A helix with alanines along one face offers a binder little to grip: its shallow, nonpolar surface is bordered by aromatic, polar and charged side chains, each with different needs. Such a site lies on the antibiotic biosynthesis monooxygenase from Acetobacteraceae, the target here for an antibody Fv.

Target sequence: MSERTAFVVIAEFVARPERMGDFLVECRADAASSVGLEPGCRSFDAVVPDDAPDHVVLYEVYDSAAAFAAHKATAHYARFAQAVAEMTVGTPVVRSCTRVG

Starting VH and VL sequences: VH: QVQLQQPGADLVRPGVSVKLSCKASGYTFTDHGINWVKQRPGQGLEWIGMIEPGDGSTRLSQKFKDKATLTVDKSSSTAYMQLSSPTSEDSAVYYCARSGEYSGAFAYWGQGTLVTVSA VL: DIVLTQSPASLTVSLGQRATISCRASKSLTVLEINFLEWYQQKPGQPPKLLIYRASNLESGIPARFSGSGSRTDFTLTINPVEADDVATYYCQQTFITPRTFGGGTKLEIK

The predicted pose of the binder on its target:
């Protein structure tokens, strides 16, 4: 049984110290909306590295590059981008990845 | 049919606080923030602040922090802006506006209330 | 506060020509490929009317002769072709951070 190829996105953000709680709320909202409203979003996990408690890493799995493009066109993506502008520092690190396992 | 309803005019005596209203309809009032914008005659647009009706939290431009107070009445779906100690500099049209679904862009505007502060 | 500088302050064009209005921000308005820059039209005695949201998205009900482009700090509103109904003042606004500041406006006239 072969699995269909997944399009994976890993995004990392550094929250402002006073805004981490608010940013986590926004990350959870983006995750819920992505899985609930986007037929092409397979999963969307937000995690906080134990050794970097002001960081949030998003592990996102889509059916295809086209599904990720559709994700970026949603209202909840624009809302999340607003939260990033207000609540984080630096440039987010966003990587598209090939799933190998 | 989102609508923001404002009275057309308000004549105000100097120093007597005035409370401007913005009645919302056609959507769930607590789901969207209400923004307030000032425009003096023949002048540009100036953002005053915003209020989130769900929890009453506000953000004000520094210029207006001692001039404007933003409140809501959830039971009547009405947002208010109180202007304290009005002077002739406060004579302007005051708009309320709501963002659209996809962005912070002000997709819906009231018709504005012309405030005239008499000498 | 983010300052938006519009240019020109006024312009006069012939009917059927292209009008181009510039808005420059003192700070980048782009995050995650989203541009937090909005364009409005205002006619005398009326509230502003949203034309373009997120720099390049045409608001529902706005004619296709209006378009927006740009990113980061440099944004453009284009009206092509200009029609008589387009006589108005045009404002850009940033919604990146509060205070959600406006540009100074550009008055469009027909010659």
């Amino acid at each position: 049984m072969s699995e269909r190829t997944a399009f994976v996105v890993i995004a990392e953000f550094v929250a402002r110290p006073e805004r981490m709680g608010d940013f986590l709320v926004e990350c959870r909202a983006d995750a819920a909306s992505s899985v609930g409203l986007e037929p092409g979003c397979r999963s969307f996990d937000a995690v906080v590295p134990d050794d970097a408690p002001d960081h949030v890493v998003l592990y996102e799995v889509y059916d295809s590059a086209a599904a990720f493009a559709a994700h970026k066109a949603t209202a909840h993506y624009a809302r999340f981008a607003q939260a990033v502008a207000e609540m984080t520092v630096g440039t987010p690190v966003v990587r598209s990845c090939t799933r190998v396992g | 049919q989102v609508q923001l309803q404002q009275p057309g005019a308000d004549l105000v005596r100097p120093g007597v606080s005035v409370k401007l209203s913005c009645k919302a309809s056609g959507y769930t009032f607590t789901d969207h923030g209400i923004n307030w914008v000032k425009q003096r005659p023949g002048q540009g647009l100036e953002w005053i602040g915003m209020i989130e009706p769900g929890d009453g939290s506000t953000r004000l431009s520094q210029k207006f922090k001692d001039k404007a107070t933003l409140t809501v009445d959830k039971s009547s779906s009405t947002a208010y802006m109180q202007l304290s100690s009005p002077t002739s500099e406060d004579s302007a049209v005051y708009y309320c506006a709501r963002s659209g679904e996809y962005s912070g862009a002000f997709a819906y505007w009231g018709q504005g209330t012309l405030v005239t502060v008499s000498a | 506060d983010i300052v938006l500088t519009q240019s020109p302050a006024s312009l006069t064009v012939s009917l059927g020509q292209r009008a181009t209005i510039s808005c420059r921000a003192s700070k980048s308005l782009t995050v995650l490929e989203i541009n937090f820059l909005e364009w409005y039209q205002q006619k005398p005695g009326q509230p502003p009317k949203l034309l373009i949201y997120r720099a390049s998205n045409l608001e529902s009900g706005i004619p296709a002769r209006f378009s927006g482009s740009g990113s980061r700090t440099d944004f453009t509103l284009t009206i092509n072709p200009v029609e008589a109904d387009d006589v108005a003042t045009y404002y850009c606004q940033q919604t990146f951070i509060t205070p959600r500041t406006f540009g100074g406006g550009t008055k469009l006239e027909i010659k």

Numbering is sequential along each chain. Binder residues are marked VH or VL, and all others belong to the target. The structures and outcomes are computed predictions, untested by experiment.

Initially, VL CDR-L1 lies against the helical stretch from Tyr77 to Val84 and pairs VL Glu33 with Lys72, while CDR-L3 hydrogen-bonds to Gln82. Each round modifies the working design, the best so far, and is compared with it.

Round 1 makes VL Ile34→Leu in CDR-L1, where isoleucine packs against Tyr77 and Ala81. The variant scores above the start and becomes the working design. Leucine contacts Tyr77 and Ala78; elsewhere, VH Arg59 gains a salt bridge to Glu86 and VL Ile97 packs against that glutamate. Moving the side-chain branch outward may let the Fv settle differently on the helix.

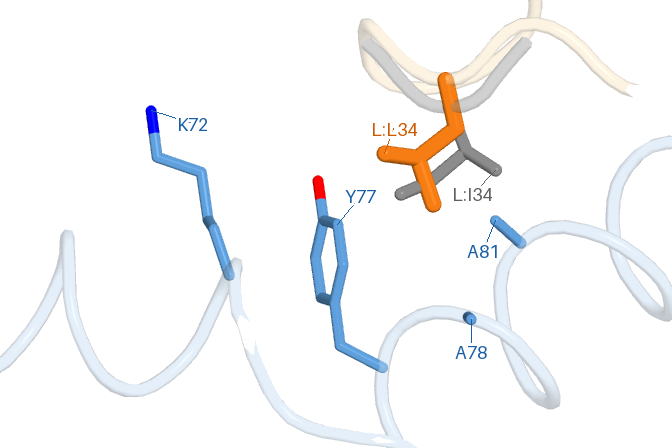
VL Ile34→Leu beside target Tyr77, Ala78 and Ala81, with the old side chain gray, the new one orange and target residues blue. Here and below, any dashes link polar atoms that lie close in one sampled model; the text follows the consensus of the predictions, so the two can differ.

Round 2 tries VH Tyr102→Gly, removing a CDR-H3 ring that rests on Ala75. Predicted binding is essentially unchanged, and the tyrosine stays. Glycine only grazes Ala75 and Ala78, so the ring probably contributes little.

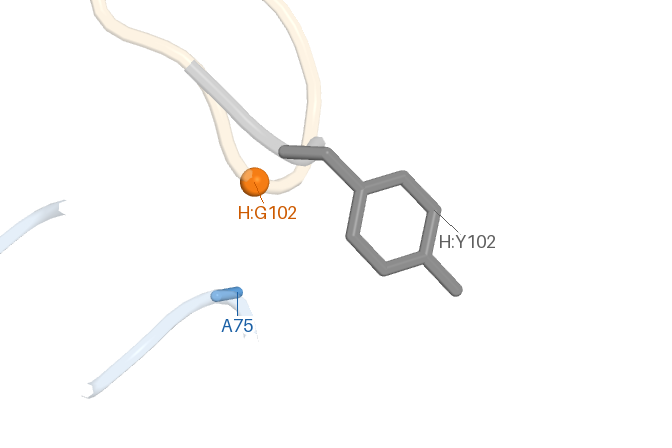
VH Tyr102→Gly beside target Ala75.

In round 3, VL Arg54→Lys alters a CDR-L2 residue that just brushes Ala78. The variant scores far below the working design. Lysine keeps the charge and the marginal contact, but VL Thr98 loses its hydrogen bonds to Glu86. Local contacts do not explain so large an effect.

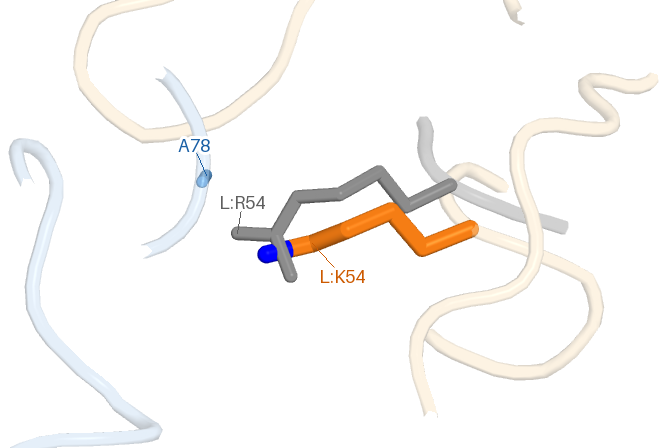
VL Arg54→Lys beside target Ala78.

Round 4 tests VL Leu32→Phe. This CDR-L1 leucine nestles among Phe13, Tyr77, Phe80, Ala81 and Pro92, with a backbone hydrogen bond to Tyr77. The substitution is predicted to impair binding severely. The Phe80 contact, the hydrogen bond and the neighboring salt bridge to Lys72 all disappear, suggesting that a rigid ring fits this pocket poorly and displaces the loop.

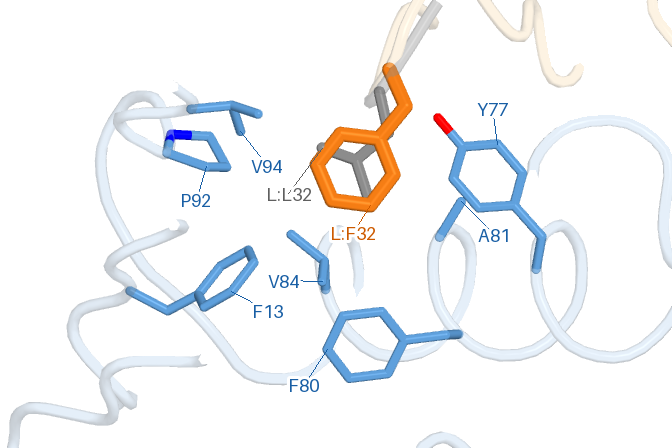
VL Leu32→Phe among target Phe13, Tyr77, Phe80, Ala81 and Pro92.

Round 5 combines VL Leu34→Tyr, at the contact with Tyr77 and Ala78, and VL Thr95→Gln, at a CDR-L3 position now scarcely touching Gln82. By the model, this variant is much less likely to bind. No reliable placement on the target emerges. Either larger side chain could crowd the helix.

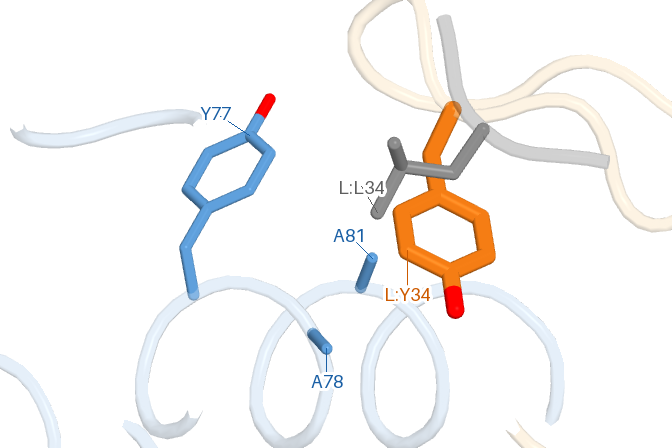
VL Leu34→Tyr beside target Tyr77, Ala78 and Ala81.

Round 6 makes VL Arg54→His near Ala78, with VL Ile97→Thr and VL Thr98→Asn in CDR-L3. The isoleucine packs against Ala85 and Glu86, and the threonine hydrogen-bonds to Glu86. The combination scores below the working design. Histidine remains marginal, VL Thr97 merely skims Gln82, and VL Asn98 finds no lasting partner. Loosening the hold on Glu86 is a plausible cause, though no substitution is isolated.

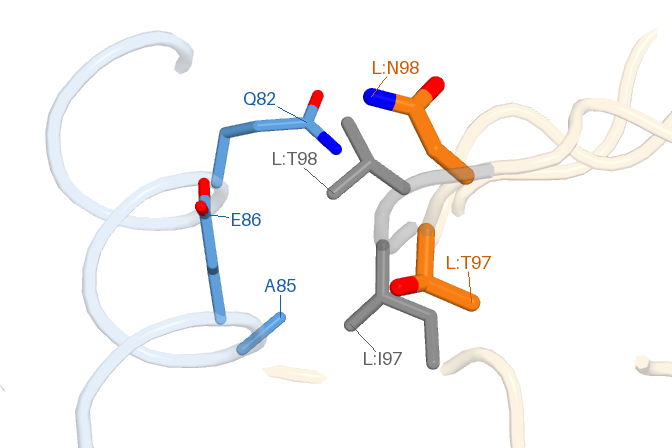
VL Ile97→Thr and Thr98→Asn near target Gln82, Ala85 and Glu86.

Round 7 takes the hydroxyl off the ring over Ala75, through VH Tyr102→Phe. The variant scores about level and is not kept. Phenylalanine hardly reaches Ala75, again suggesting a dispensable contact.

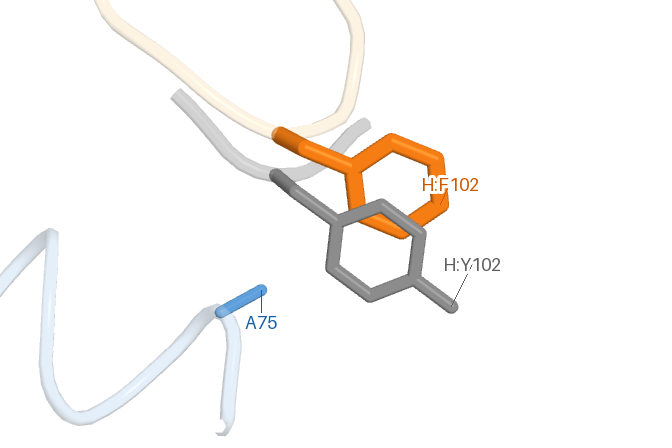
VH Tyr102→Phe beside target Ala75.

Round 8 pairs VL Val31→Ala, at a CDR-L1 contact with Ala81 and Val84, with VL Arg54→Ile at the fringe of Ala78. The pair is predicted to improve binding, and both are carried forward. Alanine packs against Ala85, VL Leu32 picks up Val84, and isoleucine remains peripheral. A smaller neighbor may let the leucine seat more fully, but the two effects are not separated here.

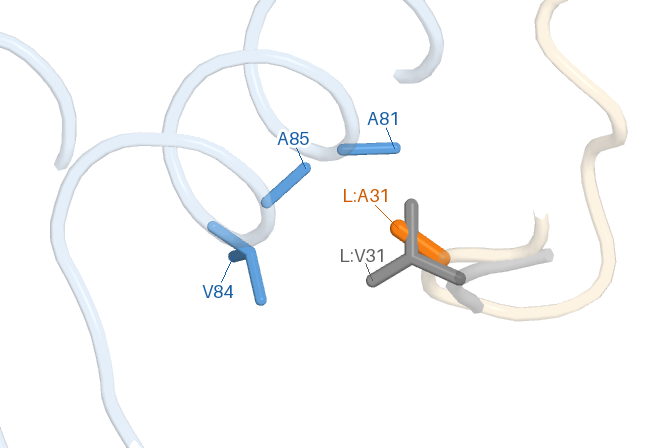
VL Val31→Ala near target Ala81, Val84 and Ala85.

Round 9 introduces VL Leu32→Ile in the pocket and VL Phe96→Ile in CDR-L3, where phenylalanine covers Ala85 and its backbone hydrogen-bonds to Gln82. The result scores far below the working design. VL Ile32 retains leucine's partners, while VL Ile96 keeps Ala85 but loses the hydrogen bond. These modest changes do not readily account for the drop.

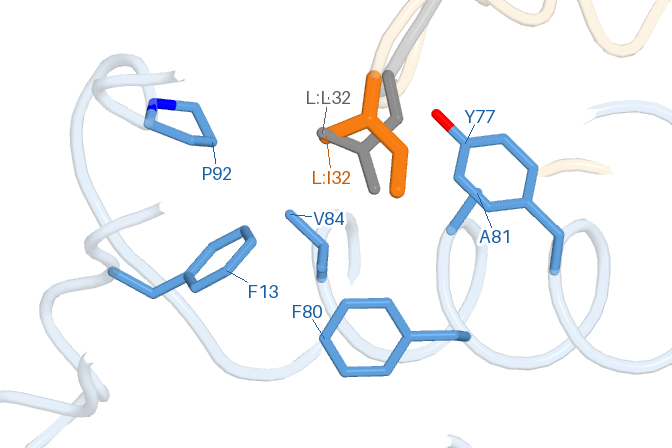
VL Leu32→Ile among target Phe13, Tyr77, Phe80, Ala81, Val84 and Pro92.

Round 10 changes the same two sites with VL Leu32→Met and VL Phe96→Leu, and adds VL Ile97→Thr at the contact with Glu86. Together they are predicted to impair binding. Methionine misses Phe80, the Gln82 bond from VL position 96 disappears, and VL Thr97 and Thr98 both lose Glu86. As in round 6, disengagement from that glutamate may contribute.

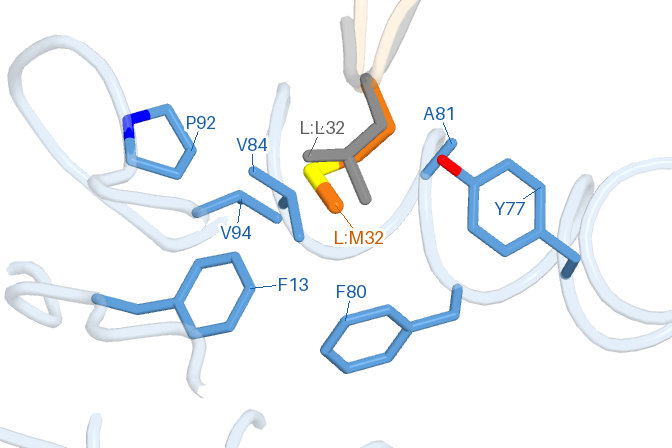
VL Leu32→Met among target Phe13, Tyr77, Phe80, Ala81, Val84 and Pro92.

Round 11 brings together VL Leu32→Gly in the pocket, VL Ile54→Leu near Ala78, and VL Phe96→Tyr by Gln82 and Ala85. The model makes this variant far less likely to bind, and yields no dependable arrangement of the complex. Emptying the hydrophobic pocket is the most obvious suspect, although the other substitutions may share responsibility.

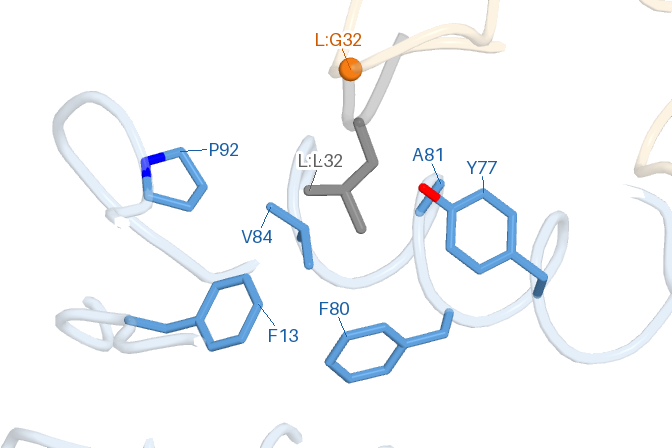
VL Leu32→Gly, overlaid on the working design's pose, among target Phe13, Tyr77, Phe80 and Val84.

In round 12, VH His32→Tyr changes a CDR-H1 residue with no persistent target contact, and VL Ala31→Val restores valine beside Ala85. Predicted binding stays about the same, and neither is kept. Tyrosine also lacks a steady partner. Valine touches Ala81, Val84 and Ala85, while VL Leu32 gives up Val84 and VL Phe96 its bond to Gln82. This cautions against crediting alanine alone for round 8.

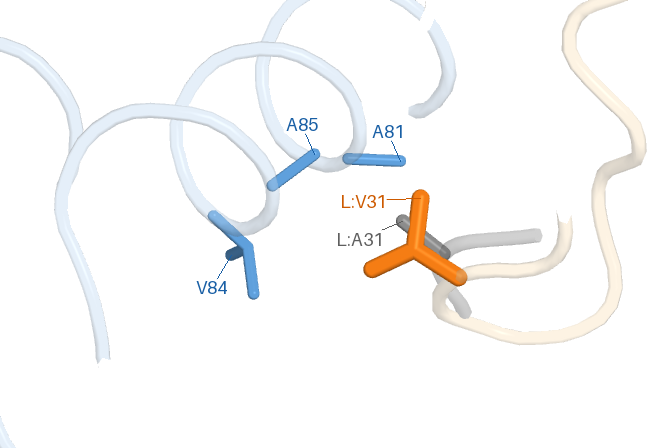
VL Ala31→Val near target Ala81, Val84 and Ala85.

Round 13 combines VH Tyr102→Gly over Ala75, VH Ala105→Ile at a CDR-H3 position without steady target contact, and VL Phe96→Val by Gln82 and Ala85. The variant is more likely to bind, by the model, and all three enter the working design. Glycine and valine touch the target only lightly and isoleucine gains no partner, but VL Phe36 in CDR-L1 now reaches Ala78. That contact also appeared in rounds 9 and 10, so it cannot by itself explain the gain. An indirect adjustment of the loops is possible.

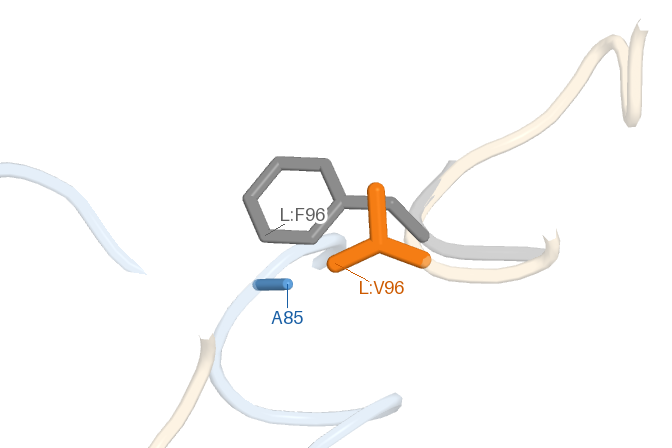
VL Phe96→Val beside target Ala85.

Round 14 applies VH Gly102→Phe where glycine skims Ala75, Ala78 and Arg79. The variant scores much the same, so glycine remains. The ring packs against both alanines and VH Ser103 gains a backbone hydrogen bond to Gln82, yet added contact at this edge apparently counts for little.

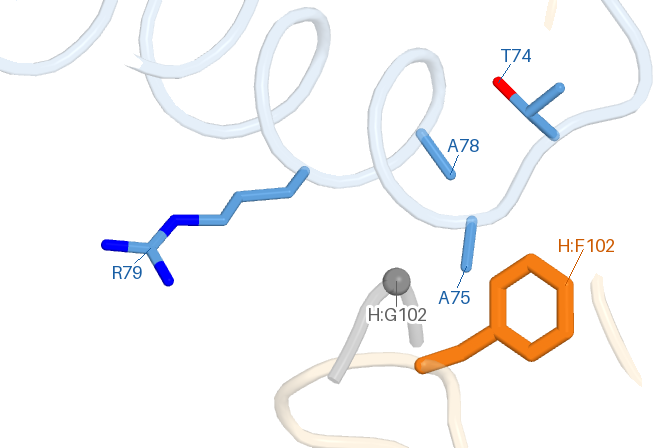
VH Gly102→Phe near target Thr74, Ala75, Ala78 and Arg79.

Round 15 makes VL Ile97→Arg, replacing the side chain that lies against Ala85 and Glu86. It is predicted to impair binding. Arginine forms no salt bridge with Glu86 and instead approaches Arg16. Lost packing and repulsion between like charges probably both contribute.

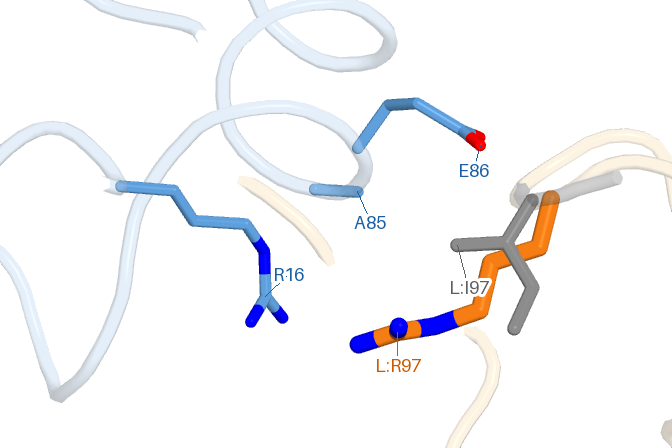
VL Ile97→Arg near target Arg16, Ala85 and Glu86.

Round 16 tests VL Leu32→Met alone, where leucine now contacts Tyr77, Phe80, Ala81 and Val84. The two designs score about equally, and leucine stays. Methionine preserves the backbone bond to Tyr77 and trades Phe80 for Phe13 and Pro92. Its flexible chain seems to adapt where phenylalanine could not, which makes it a less likely cause of the decline in round 10.

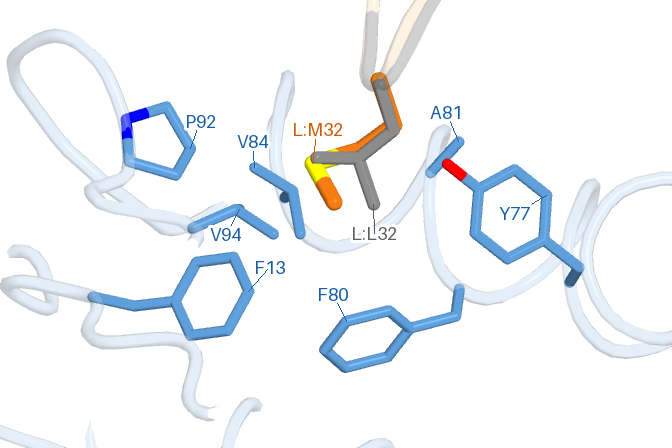
VL Leu32→Met among target Phe13, Tyr77, Phe80, Ala81, Val84 and Pro92.

In round 17, VH Glu101→Pro replaces a CDR-H3 residue in faint contact with Ala75. Predicted binding hardly moves, and glutamate is retained. Proline only brushes Arg79, suggesting that neither charge nor backbone freedom matters much here.

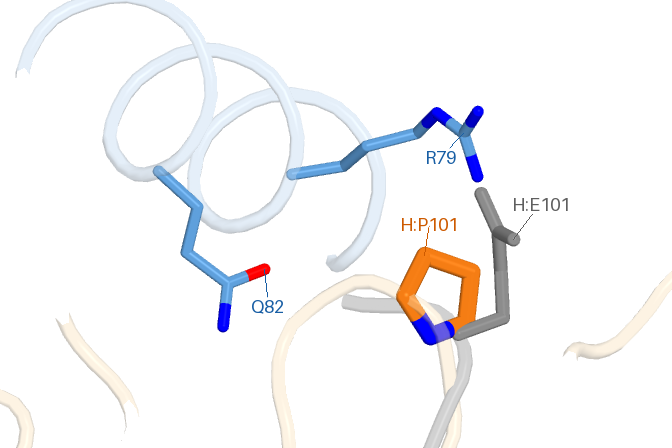
VH Glu101→Pro near target Arg79 and Gln82.

Round 18 joins VH Gly102→Ile near Ala75, VL Leu32→Phe in the pocket, and VL Phe36→Asn, replacing a ring spread across Ala78, Ala81 and Gln82. The variant scores far below the working design, with no trustworthy docking geometry. Phenylalanine at VL position 32 was already costly alone, and a small polar amide at VL position 36 would probably cover the alanines poorly.

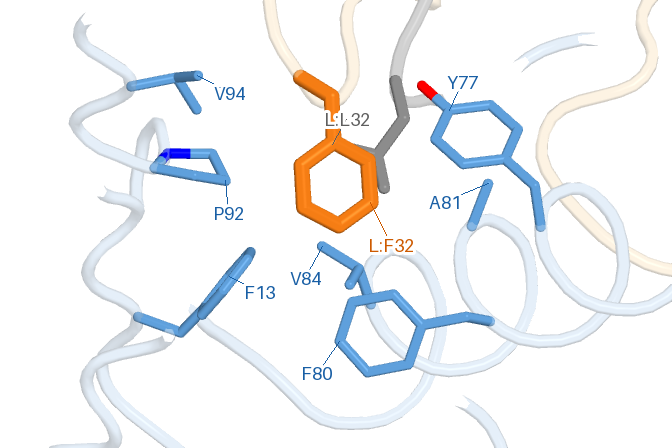
VL Leu32→Phe among target Phe13, Tyr77, Phe80, Ala81, Val84 and Pro92.

The best design overall is that of round 13, which scores far above the start and has a confidently modelled interface. It carries VH Tyr102→Gly and Ala105→Ile, with VL Val31→Ala, Ile34→Leu, Arg54→Ile and Phe96→Val.

Final sequences: VH: QVQLQQPGADLVRPGVSVKLSCKASGYTFTDHGINWVKQRPGQGLEWIGMIEPGDGSTRLSQKFKDKATLTVDKSSSTAYMQLSSPTSEDSAVYYCARSGEGSGIFAYWGQGTLVTVSA VL: DIVLTQSPASLTVSLGQRATISCRASKSLTALELNFLEWYQQKPGQPPKLLIYIASNLESGIPARFSGSGSRTDFTLTINPVEADDVATYYCQQTVITPRTFGGGTKLEIK

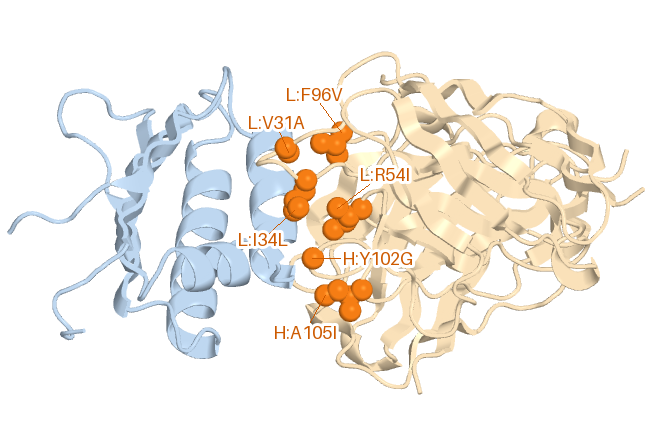
The final complex, with the target pale blue, the binder pale orange and side chains that differ from the start as orange spheres.

For this target, the predictions favor a hydrophobic grip led by VL. Position 32 needs leucine or flexible methionine in the pocket beside Tyr77, with its backbone hydrogen bond intact. VL Leu34 is preferred over isoleucine against Tyr77 and Ala78, and VL Phe36 covers the helix's alanines. Polar contacts secure both ends: VL Glu33 pairs with Lys72, VL Thr95 bonds to Gln82, and VL Thr98 and VH Arg59 hold Glu86, beside nonpolar VL Ile97. VH positions 101 and 102 appear tolerant.

The predictions argue against phenylalanine at VL position 32, lysine at VL position 54, and arginine at VL position 97 near the target's Arg16. Combinations that empty the pocket or release Glu86 also fare poorly, though the evidence against their individual substitutions is weaker.